Side-chain swaps in a nanobody designed against ribose 5-phosphate isomerase B

The target was ribose 5-phosphate isomerase B: MIFLGSDHAGFELKESIKNYLKEKGINYLDMGTDSLKSVDYPDYALKVAEKVKADDDKNSFGILVCGTGIGMEIAANKINGIRAALAYDEYTAEVAKKHNNANVLTLGGRTTTPTEAIRYIDKFMSSGYEGGRHEDRISKIASMEKLKD

The starting nanobody, numbered sequentially rather than by an antibody scheme, was: QVQLQESGGGLVQAGGSLRLSCATSTHLKKLYRVAWFRQAPGKEREFVAVLLVEKNKTDYANSVKNRFTISRDNAKNTVYLQMNSLKPEDTAVYYCAAEVEYSEGSQEASGFNWGQGTQVTVSS

Folding the sequences together gives this model.
């Protein structure tokens, strides 16, 4: 399952992503926003992050879109258990999964064309987490979440 | 607020060409992106083409790829849509939309600012 969210700056790119997922027969849930009217991106980062955390399918992930993807990355990473990664080329989309086991991908509507976004999503989906020494680093990240208390 | 004015629409025979213009009231450098959308009667508005200004990247809907070209003239603060090999299914009102880096007289980021649209009719 893919959980989608955007603010107003990411709305059109999110709609292009939805069209692609429909054409490929890939299941998704769109958490909003649903228009170009101004909204607060952290609200949608939270909605998607909570869905990703609650889902039993280990292959489920979120896609969050704002102007640059940076705000969504920051906001989503405040939610314990979320590893959000900004993709800005095919390599970063690939290693977001392979090395970082990201469960949320973020994209920028002002910096990424629809064709590029589709390529990044495909690369992310086709990549497998490599584990091994990467897990040691991810475990340290998970431990940092406890320090916030 | 950025003002957008489309022009260049009209009636053309299938296989023909038109060039749409979108004149902006501000320098193109102040825009994050400029896009063309179209809406046919009884249908939802659909994406046609986009120019990401800072990255100088362009992209197109599959239905118009290799027939339409988005371009710009910075000196004239104008974005163009060159439409070649037109088909009757290209008949629609075409809208220019721009996202400004900042609105004149505003400190808030906003969504797209829209023009009024220009009619393109392609006869068979």
């Amino acid at each position: 399952m893919i959980f989608l969210g955007s603010d107003h700056a990411g709305f059109e790119l999110k709609e292009s992503i939805k069209n692609y997922l429909k054409e490929k027969g890939i299941n998704y849930l769109d958490m909003g926003t649903d228009s170009l009217k101004s909204v607060d991106y952290p609200d949608y980062a939270l909605k998607v992050a909570e869905k990703v955390k609650a889902d039993d399918d280990k292959n489920s992930f979120g896609i969050l879109v704002c102007g640059t993807g940076i705000g969504m990355e920051i906001a989503a990473n405040k939610i314990n258990g979320i590893r959000a990664a900004l993709a800005y080329d095919e390599y970063t989309a690939e290693v977001a999964k392979k090395h970082n086991n990201a469960n949320v991908l973020t994209l920028g509507g002002r910096t990424t064309t629809p064709t590029e976004a589709i390529r990044y999503i495909d690369k992310f989906m086709s990549s497998g987490y490599e584990g091994g020494r990467h897990e040691d680093r991810i475990s340290k990240i998970a431990s940092m979440e406890k320090l916030k208390d | 607020q950025v003002q957008l004015q489309e022009s260049g629409g009209g009636l053309v025979q299938a296989g023909g060409s038109l060039r749409l213009s979108c004149a902006t009231s501000t320098h193109l450098k102040k825009l994050y992106r400029v896009a063309w959308f179209r809406q046919a009667p009884g249908k939802e508005r659909e994406f046609v083409a986009v120019l990401l200004v800072e990255k100088n990247k362009t992209d197109y809907a599959n239905s118009v790829k290799n027939r339409f070209t988005i371009s710009r003239d910075n000196a004239k603060n104008t974005v163009y849509l060159q439409m070649n090999s037109l088909k009757p299914e290209d008949t629609a009102v075409y809208y220019c939309a721009a996202e400004v880096e900042y609105s004149e007289g505003s400190q808030e980021a906003s969504g797209f600012n829209w023009g009024q649209g220009t009619q393109v009719t392609v006869s068979s």

Every structure and outcome below came from computation, and none from an assay.

Round 1. Val50Thr + Leu52Lys altered the binder's CDR2, where Val50 had grazed target Pro114 and Leu52 had rested on the target loop from Arg110 to Thr113. Computed binding fell sharply. The variant had no reliable placement on the target, so neither swap could be singled out, and the starting design remained the parent sequence.

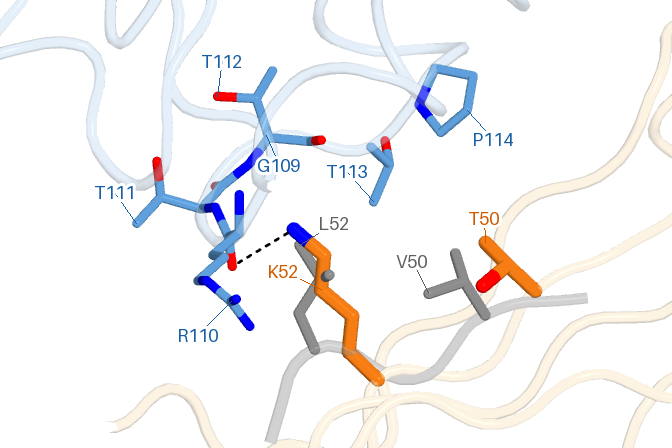
Val50Thr + Leu52Lys beside target Gly109 to Pro114, with old side chains in gray, new ones in orange and target residues in blue. Here and below, any dashes link polar atoms that lie close in one sampled model; a bond that most other predictions lack is treated as absent in the text.

Round 2. Val50Ala + Phe112Tyr shortened the valine near target Pro114 and added a hydroxyl to the CDR3 ring that had leaned on target Leu36. By the model, this variant was far less likely to bind. No dependable complex emerged to show which swap was responsible.

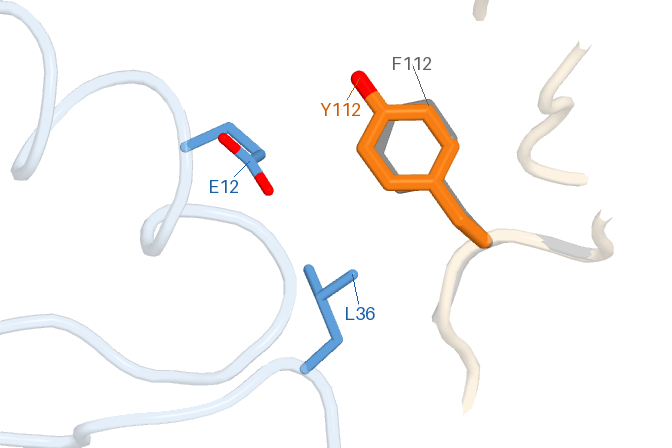
Phe112Tyr near target Glu12 and Leu36, with the variant overlaid on the parent's pose.

Round 3. Tyr32Asn + Ser110Gln replaced a CDR1 tyrosine that had lain against target Arg110 and a CDR3 serine that had brushed target His8. The pair underperformed badly in silico. Asn32 still met Arg110, while Gln110 found no lasting partner. Losing an aromatic face beside the arginine may have mattered, but the swaps were not separated.

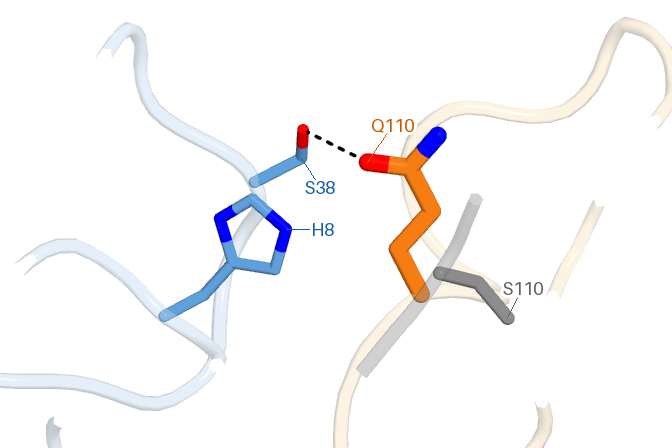
Ser110Gln with target His8 and Ser38.

Round 4. Val50Thr alone put a hydroxyl in place of a methyl group on the residue bordering target Pro114. It was expected to hurt severely. The binder no longer took up a well-defined position. Since the two side chains are similar in shape, the likely cost was a polar group with no partner in this setting.

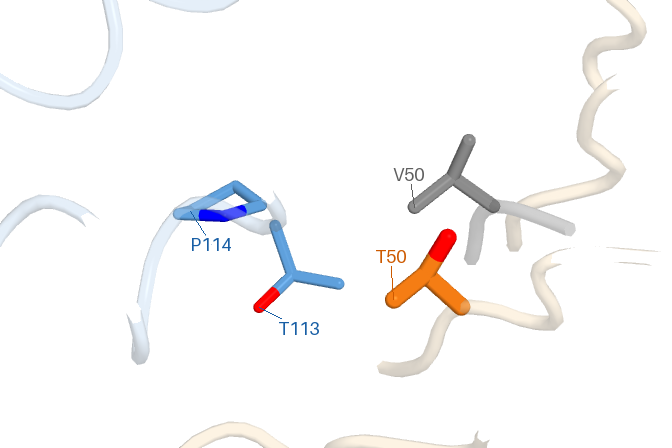
Val50Thr beside target Thr113 and Pro114.

Round 5. Tyr32Asp + Phe112Trp changed the binder rings that had touched target Arg110 and Leu36, respectively. Computed binding went down steeply. Asp32 formed a salt bridge with Arg110, and Trp112 reached both Leu36 and target Glu12. Binder Glu101 also gained a salt bridge to Arg110, while binder Glu99 stopped packing against it. The new ion pairs apparently did not repay what the swaps had disturbed.

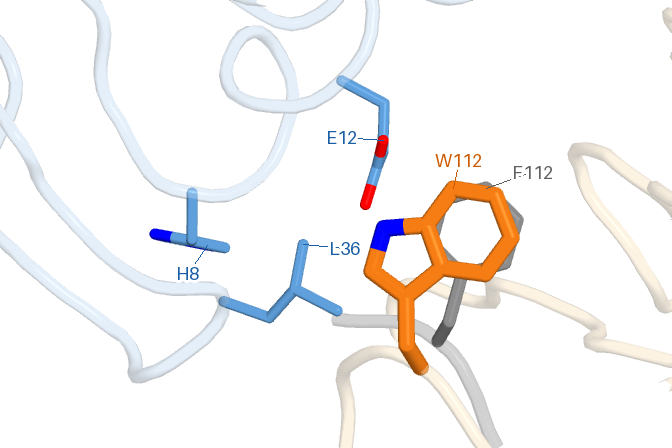
Phe112Trp among target His8, Glu12 and Leu36.

Round 6. Tyr32Glu exchanged only the tyrosine lying against target Arg110. The variant underperformed the parent sequence in silico. Glu32 touched the arginine without forming a salt bridge; again binder Glu101 gained one and Glu99 lost its packing there. Together with rounds 3 and 5, this suggested that position 32 was better served by a broad aromatic surface than by an acid or a small amide.

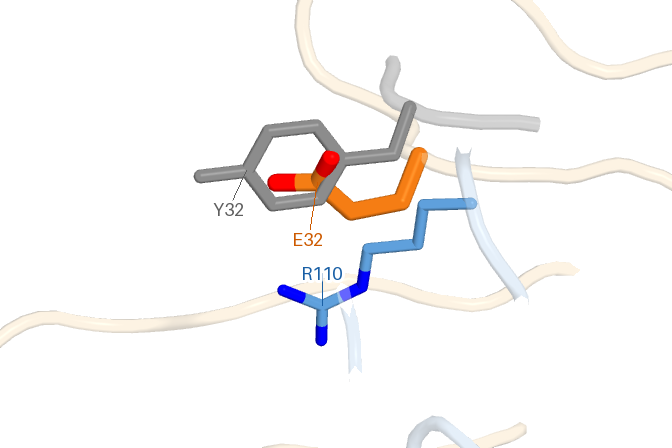
Tyr32Glu next to target Arg110.

Round 7. Thr58Phe + Ser110Met enlarged residues in CDR2 and CDR3 that had only skimmed target Thr113 and His8, respectively. Computed binding was essentially unchanged. Phe58 stayed at the fringe of Thr113 and Met110 just reached target Leu36, so the extra hydrophobic bulk probably found little to cover. Neither swap was kept.

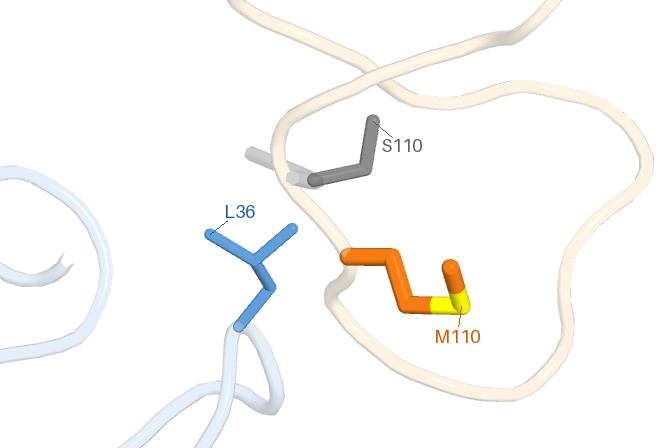
Ser110Met near target Leu36, with the parent overlaid on the new pose.

Round 8. Asp59His replaced a CDR2 aspartate that had sat against target Thr113 and Pro114 and hydrogen-bonded to both the backbone and side chain of Thr115. The model made binding much less likely. It offered no trustworthy pose for the variant. A small carboxylate suits the exposed backbone NH groups at the start of a helix, and a bulkier imidazole presumably could not fill that role.

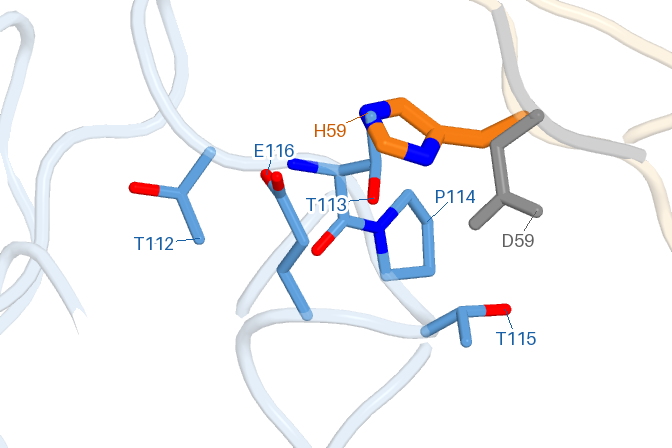
Asp59His by target Thr112 to Glu116, with the variant overlaid on the parent's pose.

Round 9. Asp59Asn kept the size of the side chain bonded to target Thr115 but removed its charge. Predicted binding dropped heavily. Once more the complex was unresolved, and the loss with so close an analogue implied that the carboxylate itself mattered.

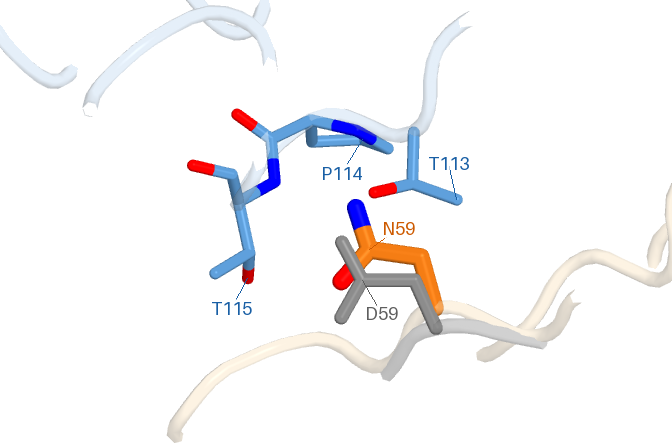
Asp59Asn by target Thr113, Pro114 and Thr115, with the variant overlaid on the parent's pose.

Round 10. Val50Arg introduced a long cation where valine had lightly met target Pro114. In silico it fell far short of the parent sequence. No credible arrangement was predicted, leaving crowding or a poorly accommodated charge as possible reasons.

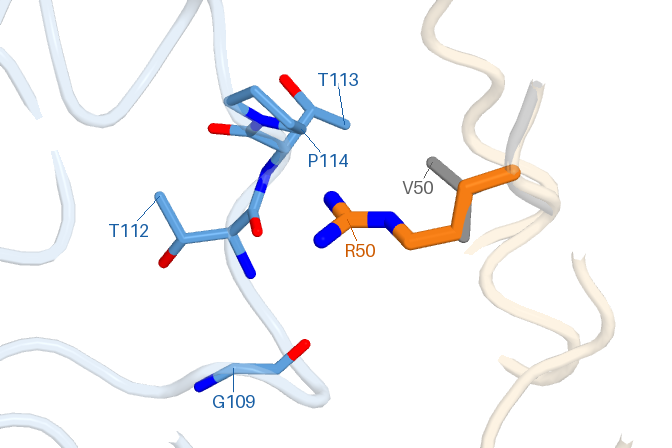
Val50Arg among target Gly109, Thr112, Thr113 and Pro114, with the variant overlaid on the parent's pose.

Round 11. Arg33Trp + Val50Thr combined a CDR1 swap with the threonine near target Pro114. Arg33 had hydrogen-bonded to the backbones of target Ala9 and Gly109 and pressed against Gly109 and the like-charged Arg110. The pair outperformed in silico and became the parent sequence. The binder shifted: Trp33 kept a bond to Ala9 and lay against target Phe11 and Glu12, while Thr50 hydrogen-bonded to Glu12 and packed with it and Pro114. In the binder's framework, Phe37 moved from Glu12 to target Glu15, Phe47 reached target Ser16, and Glu44 paired with target Lys22; binder Lys57 lost its bond to target Thr111. Because Val50Thr alone had hurt, Trp33 made the difference, plausibly by removing charge repulsion and allowing a pose in which the threonine hydroxyl had a partner. Trp33 was never tried with Val50.

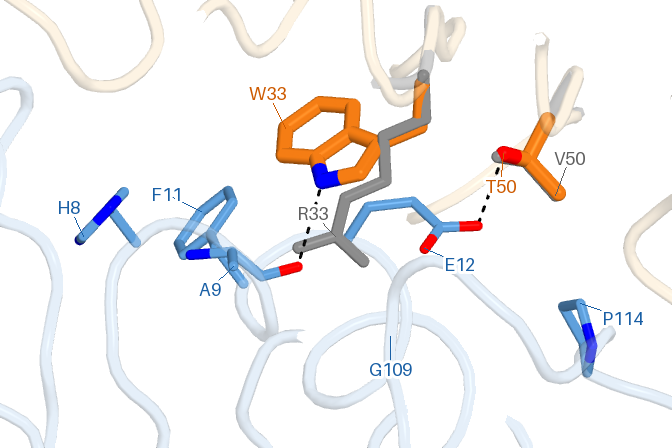
Arg33Trp + Val50Thr among target His8, Ala9, Phe11, Glu12, Gly109 and Pro114, with the parent overlaid on the new pose.

Round 12. Trp33Ser + Gly111Lys removed the indole touching target Ala9, Phe11 and Glu12, and added a side chain to a CDR3 glycine loosely adjoining target His8 and Leu36 to Ser38. Computed binding plunged. The variant could not be placed with confidence. Lost ring packing, crowding by the lysine, or both could have been the cause.

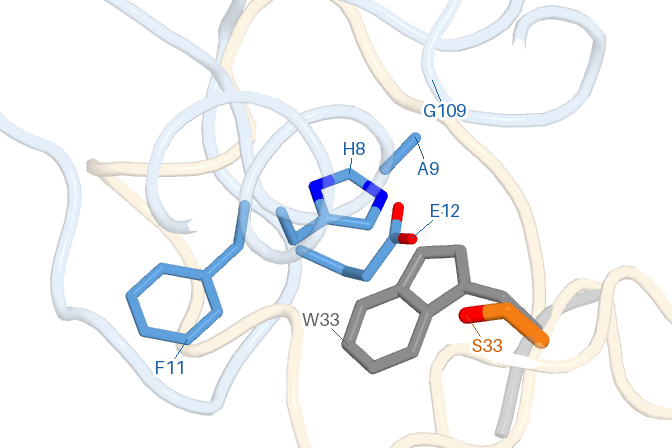
Trp33Ser among target His8, Ala9, Phe11, Glu12 and Gly109, with the variant overlaid on the parent's pose.

Round 13. Leu52Lys placed a cation where leucine had covered target Arg110 to Thr113. The swap was expected to help and was carried forward. Lys52 formed a salt bridge with target Glu12, hydrogen-bonded to the backbones of target Gly109 and Thr112, and still touched Thr113. Binder Lys55 and Lys65 lost contacts with target Thr111 and Thr115, respectively. An ammonium group is well suited to a site lined by a carboxylate and backbone carbonyls. Thr50 and Lys52 had fared poorly in round 1, when Arg33 was present, so the benefit probably depended on the arrangement that came with Trp33.

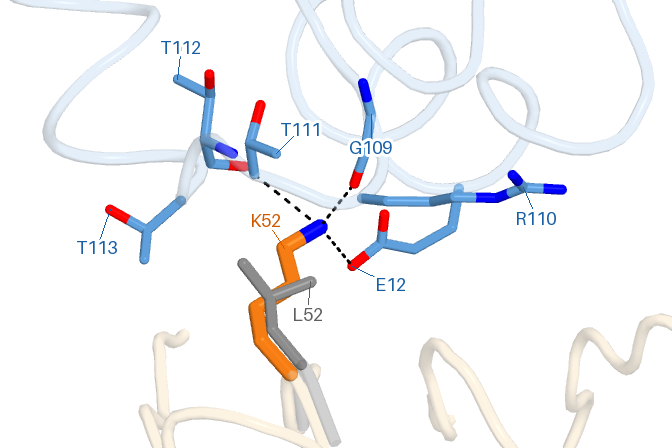
Leu52Lys with target Glu12 and Gly109 to Thr113.

Round 14. Glu99Lys + Ser110Tyr changed CDR3. Glu99 had touched target Ala9 and formed a salt bridge with target Arg110, while binder Ser110 had shared a main-chain hydrogen bond with target Ser38. By the model, binding became far less likely. The nanobody adopted a different pose, with Lys99 scarcely reaching target Gly109 and Arg110, and Tyr110 lying on target His8 and Ala9. Charge reversal beside the arginine was a plausible cause, though the tyrosine could also have contributed.

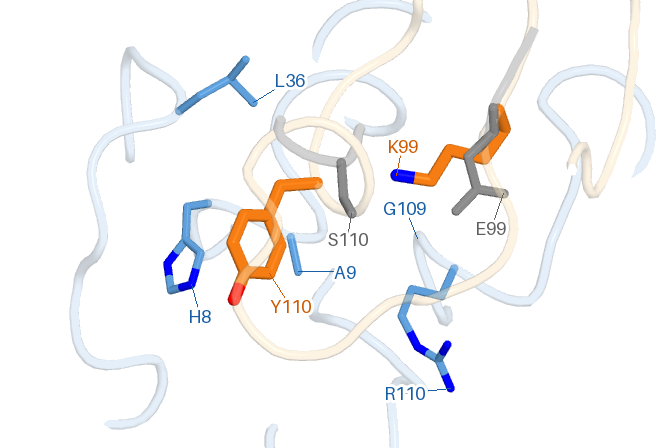
Glu99Lys + Ser110Tyr with target His8, Ala9, Leu36, Gly109 and Arg110, the parent overlaid on the new pose.

Round 15. Lys55Arg + Phe112Val replaced a CDR2 lysine that by then had no stable partner, and a CDR3 phenylalanine that had contacted target His8, Phe11, Ser35 and Leu36, with a main-chain bond to the last. Computed binding went up, and both swaps entered the parent sequence. Arg55 bonded to the backbone of target Thr111 and formed a salt bridge with target Glu116, as binder Lys57 released Glu116 and Thr113. Val112 retained all the phenylalanine's partners except Leu36. Among other changes, binder Trp114 gained a hydrogen bond to Ser35, and binder Glu101 lost its bridge to target Arg110. Arginine's reach or valine's compactness may have improved the fit, but neither was tested alone.

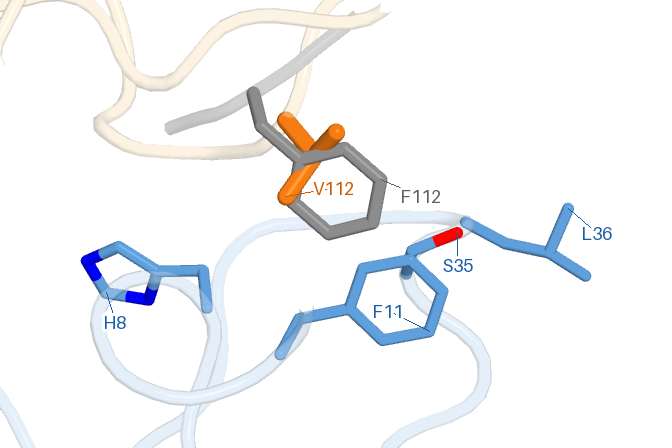
Phe112Val among target His8, Phe11, Ser35 and Leu36.

Round 16. Trp33Tyr substituted a smaller aromatic for the indole that had bonded to the backbone of target Ala9 and rested on Glu12. It underperformed by a wide margin in silico. Tyr33 still touched Glu12 but bonded instead to the backbone of target His8, and binder Phe37, Phe47 and Ser110 lost packing with target Glu12, Glu15 and His8, respectively. The indole's size and the position of its NH thus seemed to support neighboring contacts too.

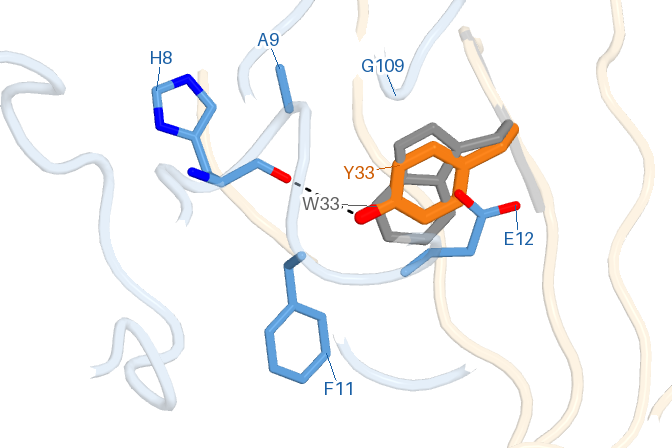
Trp33Tyr among target His8, Ala9, Phe11, Glu12 and Gly109.

Round 17. Ala35Glu lengthened and charged a CDR1 residue that had sat against target Glu12. The swap was expected to hurt greatly and was not kept. No convincing complex was obtained, but forcing one carboxylate toward another in a space occupied by a methyl group was a likely explanation.

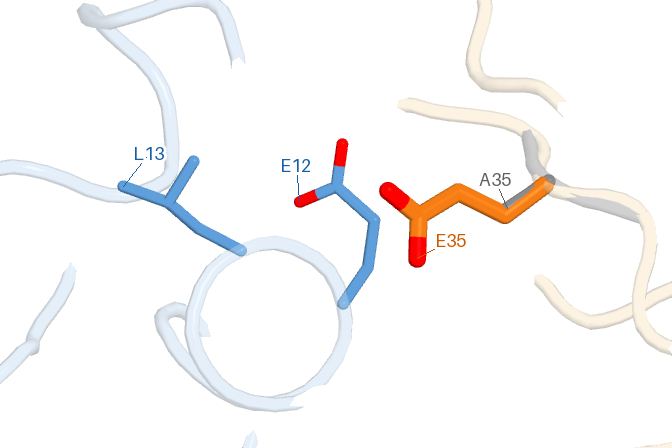
Ala35Glu near target Glu12 and Leu13, with the variant overlaid on the parent's pose.

The best design was that of round 15, carrying Arg33Trp + Val50Thr + Leu52Lys + Lys55Arg + Phe112Val. It far outperformed the starting nanobody in silico, and its interface was predicted with confidence.

Its sequence was: QVQLQESGGGLVQAGGSLRLSCATSTHLKKLYWVAWFRQAPGKEREFVATLKVERNKTDYANSVKNRFTISRDNAKNTVYLQMNSLKPEDTAVYYCAAEVEYSEGSQEASGVNWGQGTQVTVSS

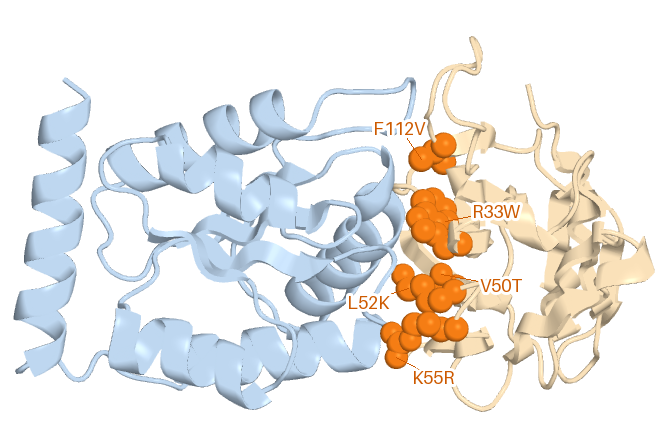
The final complex, with the target in pale blue, the binder in pale orange and side chains differing from the start as orange spheres.

The predictions favored a binder that surrounded target Glu12 with complementary groups: an indole at position 33 that also bonded to the target's Ala9 backbone, a small residue at 35, a hydroxyl at 50 and a lysine at 52. These preferences appeared linked, since Thr50 and Lys52 featured in improved designs only alongside Trp33. Target Arg110 was best met by an aromatic ring at binder position 32 and an acid at 99, and the helix start at target Thr115 by an aspartate at 59.

Arginine at binder position 55, reaching target Thr111 and Glu116, was favored jointly with a compact hydrophobic residue at 112, against target His8, Phe11 and Ser35. The binder's framework completed the modelled interface, although none of these residues was varied: Phe37, Phe47 and Trp114 supplied aromatic packing, and Glu44 and Asn62 made polar links to target Lys22 and Glu23.

The predictions argued against trading binder Tyr32 for an acid, Trp33 for tyrosine or Asp59 for asparagine or histidine, and against an acid at 35. Threonine or arginine at 50 was disfavored while Arg33 remained. Cations facing target Arg110 also looked unfavorable, on the less direct evidence of paired swaps, and extra bulk at peripheral binder positions 58 and 110 brought no computed gain.